# Tuning a nanobody against a head-tail adaptor protein

The nanobody covered a face of the head-tail adaptor protein built from strands and their adjoining loops. There, hydrophobic side chains lay beside positively charged arginine and lysine, and stretches of backbone were open to hydrogen bonding.

Target sequence: MSDKPLNPGDLNCRVILREVKSGRGPLGEVLPAAPVVMGKAWAKIEPISNRKIRSADQQQIVETCLFTLYPRRDISIDWQIVTTAGVFTVRVVDRVSHADRILITGEADIRHDRTEP

Starting nanobody sequence: EVQLLESGGGEVQPGGSLRLSCAASGFTIDDDVMSWYRQAPGKQREWVSTIYFDGMTDYAESVKGRFTISRDNAKNTLYLQMSSLRAEDTAVYYCAKATFRGMSGYDILTGLYWGQGTLVTVKP

The predicted pose of the binder on its target:
Amino acid sequence: MSDKPLNPGDLNCRVILREVKSGRGPLGEVLPAAPVVMGKAWAKIEPISNRKIRSADQQQIVETCLFTLYPRRDISIDWQIVTTAGVFTVRVVDRVSHADRILITGEADIRHDRTEP
Amino acid sequence: EVQLLESGGGEVQPGGSLRLSCAASGFTIDDDVMSWYRQAPGKQREWVSTIYFDGMTDYAESVKGRFTISRDNAKNTLYLQMSSLRAEDTAVYYCAKATFRGMSGYDILTGLYWGQGTLVTVKP
Repeated sequence: MSDKPLNPGDLNCRVILREVKSGRGPLGEVLPAAPVVMGKAWAKIEPISNRKIRSADQQQIVETCLFTLYPRRDISIDWQIVTTAGVFTVRVVDRVSHADRILITGEADIRHDRTEP
Repeated sequence: EVQLLESGGGEVQPGGSLRLSCAASGFTIDDDVMSWYRQAPGKQREWVSTIYFDGMTDYAESVKGRFTISRDNAKNTLYLQMSSLRAEDTAVYYCAKATFRGMSGYDILTGLYWGQGTLVTVKP
């Protein structure tokens, strides 16, 4: 079942991979974290879930997607995947289930000012 | 040959506005990751803003709401519209292009190519 080869045509979304890094200034102060682009890739993007989170006076929609990429070793938890639909934070990286791909679970905060039931 | 030429810097009063330009040659700006960085005297160069494919943008918290990155693909030019300028925005501003090496199904960042910078001075 999981032995089916990856179809290269399914990797049809262009994404940017970036690492969010903090530094320290000359006075030892913690600088704000900044994204550092680490590369570009083709990915398959599949929505897994959408759920609403109520925090303070705001409602937020958290979208979870599965990203399928060709194997690479540099992606880590808390990296970000930039897509046309938004920026996803890497939560899970699965390098072991398949030899010909990596599977990444990412979450994005897609805010809506108005809630639709 | 990749070239980045910044312009539009100068002196401005607090609360003022400037538009920086970065003319690019040797590559097509619309398919690349382009950024603005700045370096104040005695400080490390810091990230300001990035524009991605399809026009998606991101900003450092210190400039969010005051600065707007954009590009004109027909002119192969990157812009930074700065408003509500403050003394702490005084810096040399650099345009930057990410460079990549292609591999199977992805590209790996190999570096940043920088322009020579343009000085922005916000009078105290």

Numbering runs sequentially along each chain, not by an antibody scheme, and residues belong to the nanobody unless labelled as the target's. At the outset, CDR2 lay against target I16 and V82 and reached target R18, CDR3 followed the target strand from V37 to W42, and framework W47 rested on target A34 and P35.

All structures and changes in binding were computed, and none was checked by experiment. Each candidate was made from the parent sequence, meaning the best design so far, and replaced it only if predicted to bind better.

## 1. V33I

V33, in CDR1, rested against target I16. The predicted effect of V33I on binding, judged against the parent sequence, was neutral. Isoleucine kept that contact and also reached target V37, but one extra carbon apparently added too little to matter, so valine stayed.

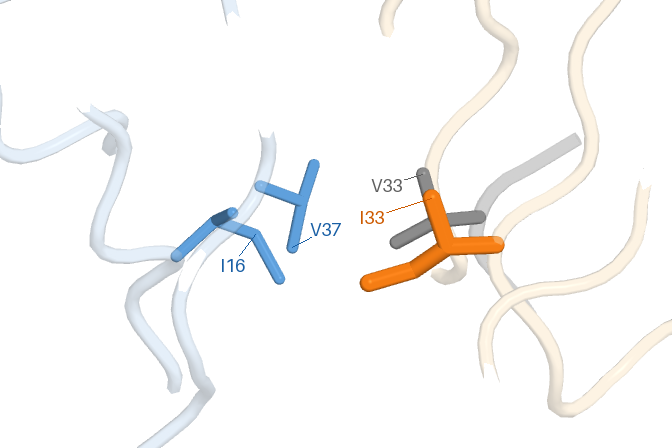
V33I beside target I16 and V37, with the old side chain gray, the new one orange and target residues blue. The close-ups each come from a single predicted structure, whose polar contacts are dashed; the text counts only contacts that most of the models share.

## 2. Y52H+D107I

Y52, in CDR2, lay against target I16 and V82 and hydrogen-bonded to target R18. D107, in CDR3, formed salt bridges with target R14 and K40, also touching the latter and pairing with its backbone. Of the parent sequence and this candidate, the better predicted binder was the parent. No reliable bound structure emerged. Histidine may have fallen short of tyrosine's partners, and isoleucine cannot form salt bridges, so either swap could have been responsible.

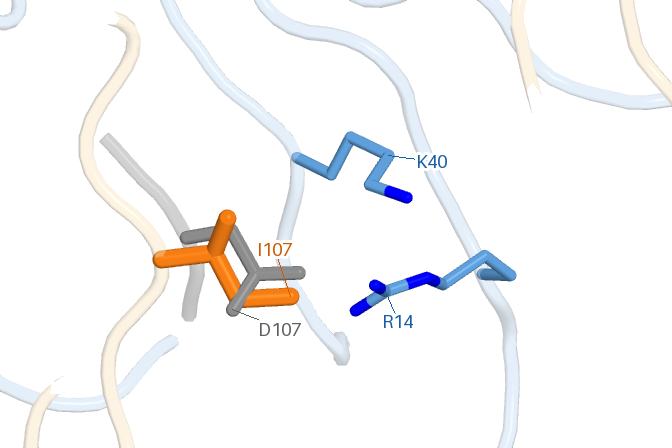
D107I with target R14 and K40.

## 3. D31S+D32F

Both of these CDR1 aspartates only grazed target K40. The computed affinity of D31S+D32F trailed that of the parent sequence, and the candidate's placement was uncertain. Such faint contacts explained little, although removing negative charge near a lysine may have cost some attraction.

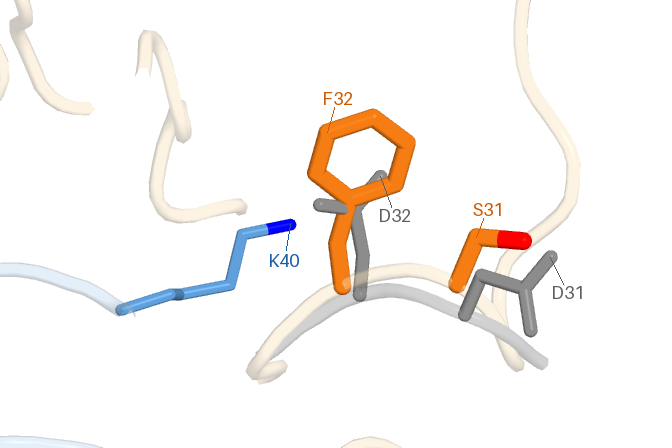
D31S+D32F near target K40.

## 4. V33Y

This swap put a large aromatic ring in place of the valine touching target I16. The candidate was predicted to bind more loosely than the parent sequence. Its contacts could not be assigned, but since isoleucine had been tolerated, tyrosine was plausibly too bulky for the space.

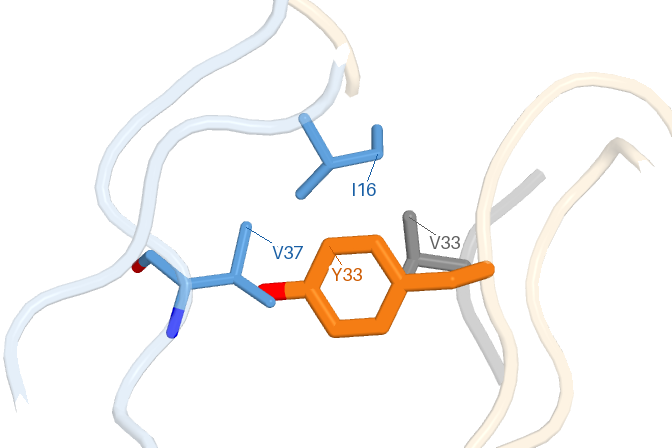
V33Y with target I16 and V37.

## 5. A98Y

A98, in CDR3, had no lasting contact with the target. With A98Y, predicted binding went up, and the candidate became the parent sequence. The tyrosine settled against target V37, suggesting that its ring covered hydrophobic surface beyond the reach of alanine's methyl group.

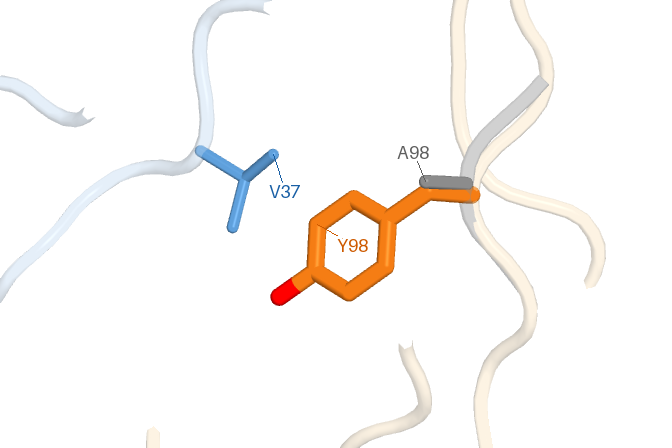
A98Y beside target V37.

## 6. Y52Q+D107W

In the new parent sequence, Y52 still met target I16, V82 and R18. D107 touched target K40 and paired with its backbone, though its salt bridges no longer appeared. The predicted effect of Y52Q+D107W was a large reduction in binding, with no dependable model of the complex. Losing the ring at 52, crowding the strand at 107, or both could have accounted for it.

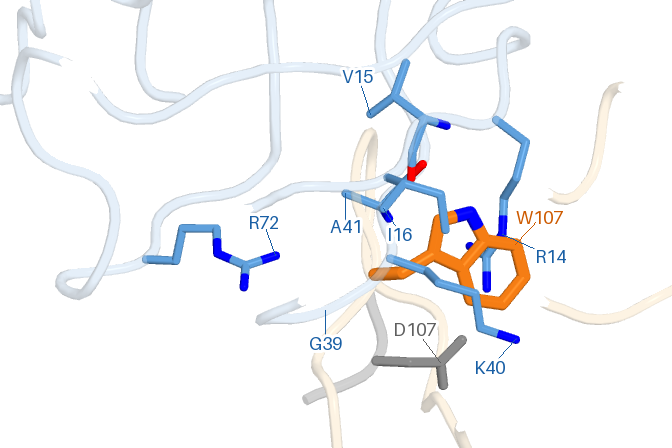
D107W among target residues including R14, K40 and R72.

## 7. Y98M+F100M

In CDR3, Y98 leaned on target V37, while F100 spread across target V37, G39 and K40. Between this candidate and the parent sequence, the parent was by far the better predicted binder. The new contacts remained unresolved. Flexible methionines probably covered the strand less well than flat rings, though each swap's share was unknown.

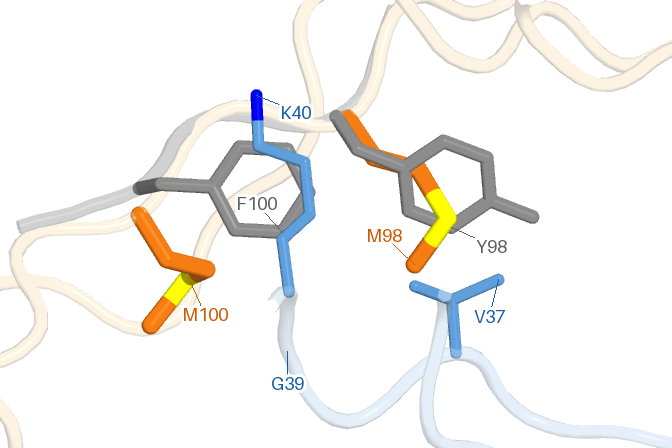
Y98M+F100M with target V37, G39 and K40.

## 8. D107E

D107 lay against target K40, and their backbones shared a hydrogen bond. The expected affinity with D107E roughly equalled that of the parent sequence, which was retained. Glutamate kept those contacts and added a salt bridge to target K40, while framework Q44 lost a hydrogen bond to the backbone of target R24. The gain and loss may have offset each other.

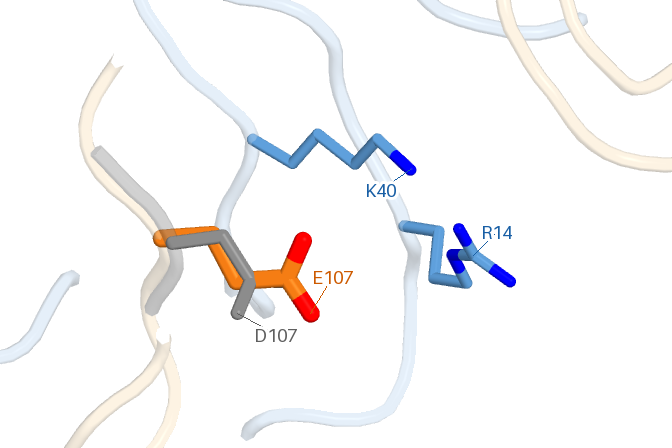
D107E beside target R14 and K40.

## 9. Y52L+L109I

Y52 linked target I16, V82 and R18, while L109, in CDR3, touched target M38 and hydrogen-bonded to it backbone to backbone. The candidate was predicted to bind far more loosely than the parent sequence and could not be placed reliably. Leucine at 52 lacked tyrosine's hydroxyl, and isoleucine, which branches close to the backbone, may have disturbed the pairing at 109.

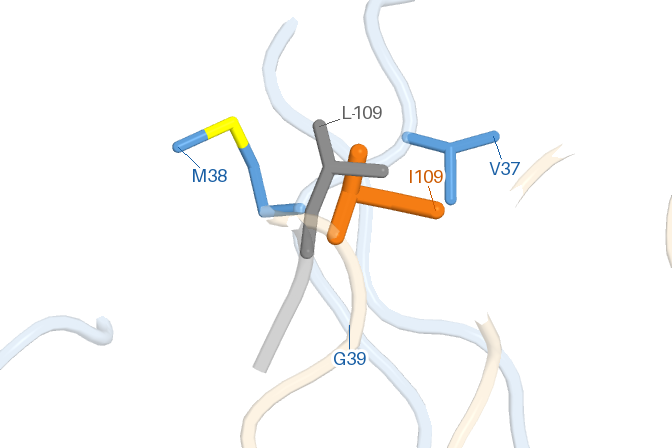
L109I along target V37, M38 and G39.

## 10. Y98R+Y106F

Y98 covered target V37, and Y106, also in CDR3, lay against target A41 and R72. With Y98R+Y106F, predicted binding fell steeply relative to the parent sequence, and no trustworthy structure resulted. A charged arginine seemed ill suited to a valine surface, but losing the hydroxyl at 106 could also have contributed.

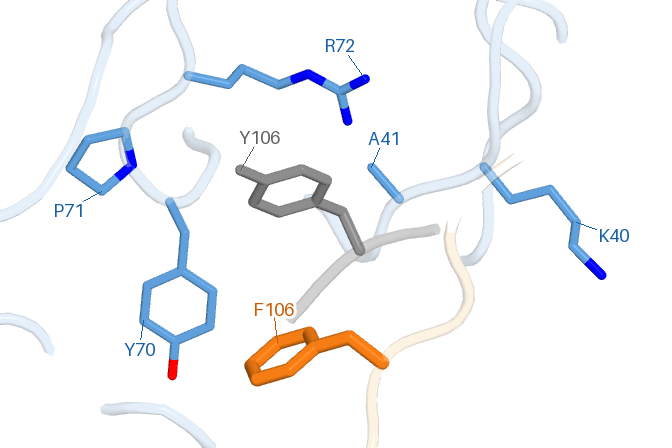
Y106F near target A41, Y70, P71 and R72.

## 11. V33K+D107E

In this parent sequence V33 touched target V37, and D107 paired with target K40. The computed effect of V33K+D107E was a large loss of binding. The bound arrangement was unclear, but D107E alone had been neutral, which pointed to V33K. Lysine probably brought too much length and an unwelcome charge to a hydrophobic spot.

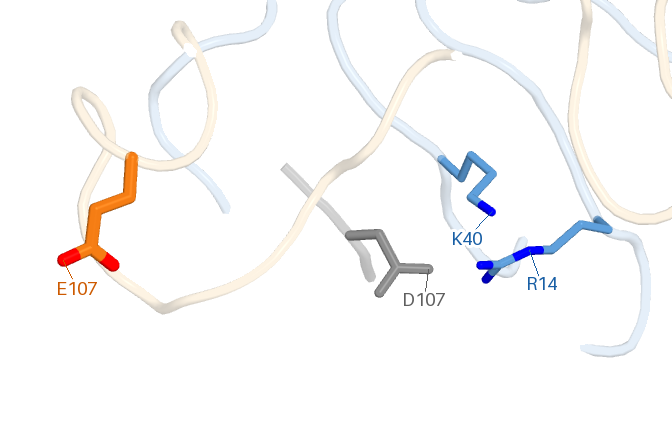
D107E with target R14 and K40.

## 12. D58E+G105I

D58, in CDR2, formed a salt bridge with target R18, and G105, in CDR3, brushed target A41, W42 and Y70. Of the two designs, the parent sequence was predicted to be much the better binder. The candidate had no well-defined position on the target. A longer acid might have misaligned the salt bridge, or isoleucine might have obstructed a loop that relied on glycine's flexibility.

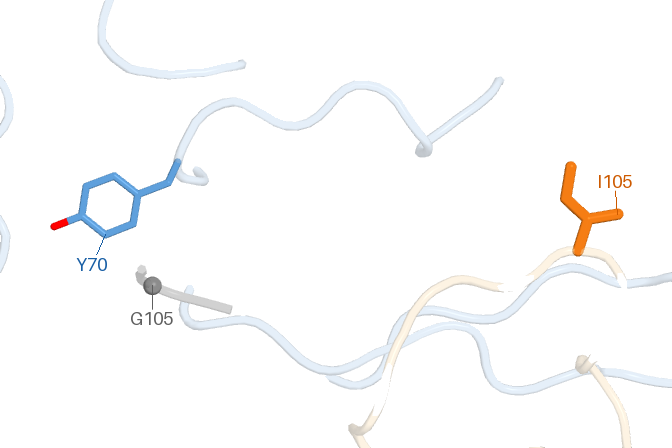
G105I near target Y70.

## 13. D107R

This swap reversed the charge of the aspartate lying against target K40. The modelled affinity fell far short of that of the parent sequence. No contacts could be read with confidence, but the tolerance for glutamate suggested that arginine was repelled by target K40 and nearby target R14, or was too large.

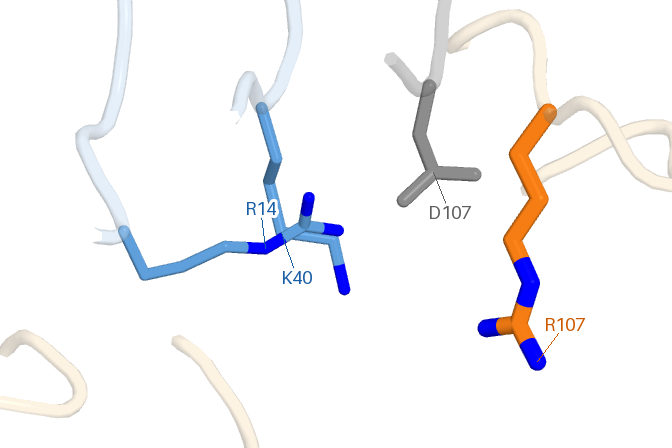
D107R beside target R14 and K40.

## 14. F100L

The ring of F100 lay over target V37, G39 and K40. F100L was expected to bind much more weakly than the parent sequence, and its placement was uncertain. Because glycine has no side chain, target G39 likely offered a flat patch that suited a ring better than a smaller, branched leucine.

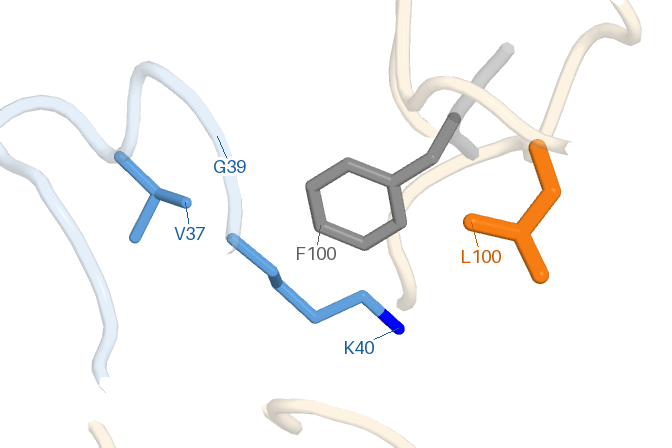
F100L with target V37, G39 and K40.

## 15. Y52W+M56N

Y52 contacted target I16, V82 and R18, and its CDR2 neighbour M56 rested on target V82 and T84. With both swaps, predicted binding dropped sharply against the parent sequence, leaving no dependable picture of the interface. Tryptophan may have fitted poorly despite being aromatic, and short, polar asparagine may have left target V82 less covered.

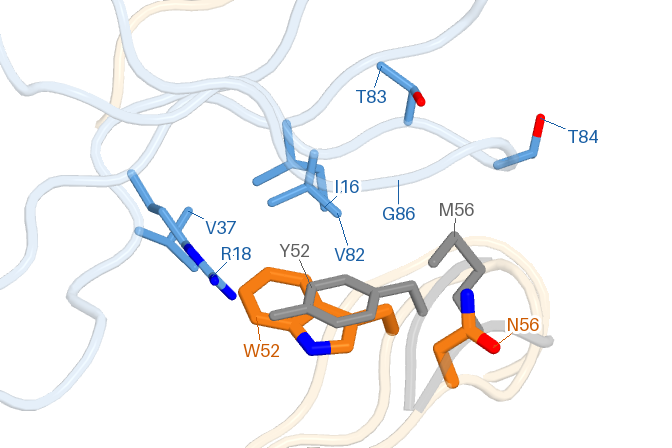
Y52W+M56N among target residues including I16, R18, V82 and T84.

## 16. Y52N+D107F

These swaps replaced the tyrosine spanning target I16, V82 and R18 and the aspartate beside target K40. Their predicted effect, judged against the parent sequence, was a severe reduction in binding. The complex could not be modelled convincingly. As in candidate 6, a ring and an acid were lost together, and either loss could have mattered.

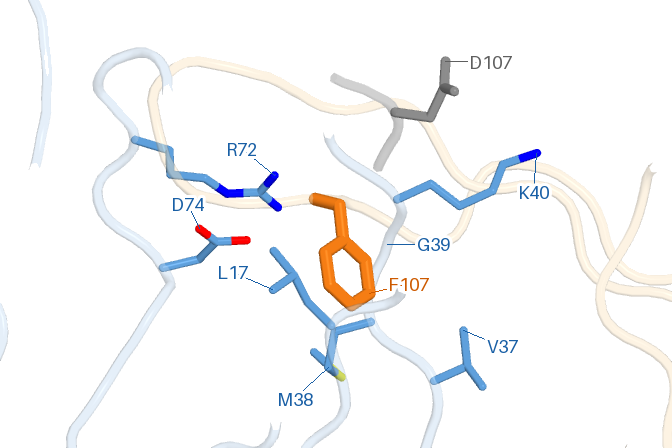
D107F near target residues including M38, K40 and R72.

## 17. D107E+L109A

D107 and L109 touched target K40 and M38, respectively, each pairing with its partner's backbone. Of this candidate and the parent sequence, the candidate was by far the better predicted binder, and both swaps were carried forward.

E107 and A109 preserved those contacts, A109 also touched target V37, and Y98 gained a hydrogen bond to the backbone of target V37. Since D107E alone had been neutral, L109A probably drove the gain, by itself or together with the glutamate. A smaller side chain may have let CDR3 sit closer to the strand.

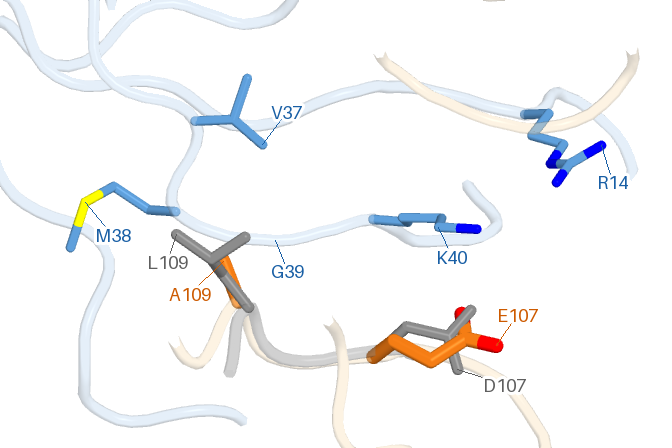
D107E+L109A with target R14, V37, M38, G39 and K40.

## 18. D32E+Y106K

D32 had no persistent target contact, while Y106 lay against target A41 and R72. The predicted affinity of D32E+Y106K exceeded that of the parent sequence, and both swaps were kept.

E32 likewise found no steady partner, and K106 rested on target Y70. Elsewhere, D54 gained a salt bridge with target R14, and E107 a backbone hydrogen bond to target R72. The benefit may have come from small shifts across the interface, and neither swap could be credited alone.

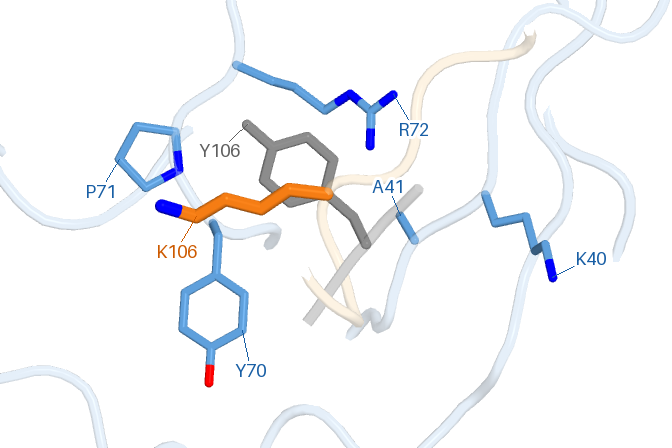
Y106K near target A41, Y70, P71 and R72.

## The resulting design and its lessons

The best design overall was candidate 18, carrying D32E+A98Y+Y106K+D107E+L109A. It was predicted to bind far better than the starting nanobody, and its interface was modelled with confidence.

Final sequence: EVQLLESGGGEVQPGGSLRLSCAASGFTIDDEVMSWYRQAPGKQREWVSTIYFDGMTDYAESVKGRFTISRDNAKNTLYLQMSSLRAEDTAVYYCAKYTFRGMSGKEIATGLYWGQGTLVTVKP

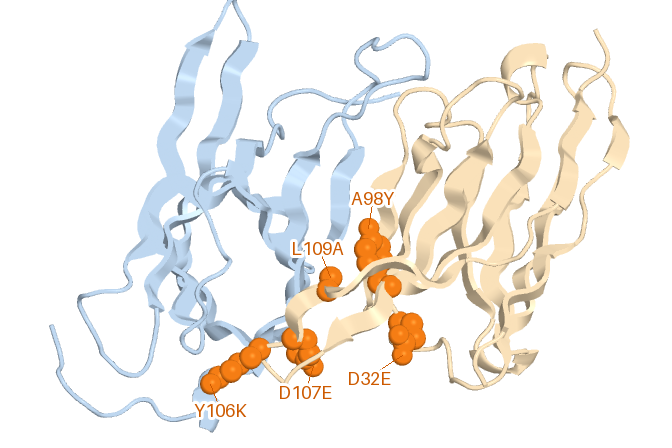
The whole final complex, with the target pale blue, the nanobody pale orange and side chains that differ from the start as orange spheres.

The predictions favored a CDR3 fitted closely to the target strand from V37 to K40. That meant aromatic rings at 98 and 100, an acid at 107 and a small residue at 109, the last two pairing with the target's backbone. Lysine at 106 was favored in company with glutamate at 32.

In CDR2, the best design kept Y52, F53 and M56 over the patch around target I16 and V82, with D54 and D58 meeting target R14 and R18. Every candidate that replaced Y52 lost predicted affinity, although each also carried a second swap.

The predictions argued against tyrosine or lysine at 33, leucine at 100 and arginine at 107, and less directly against hydrophobic residues at 107 or bulk at 105. Overall, they favored rings on this target's exposed hydrophobic surface, acids beside its basic residues, and a compact side chain where the nanobody's backbone met target M38.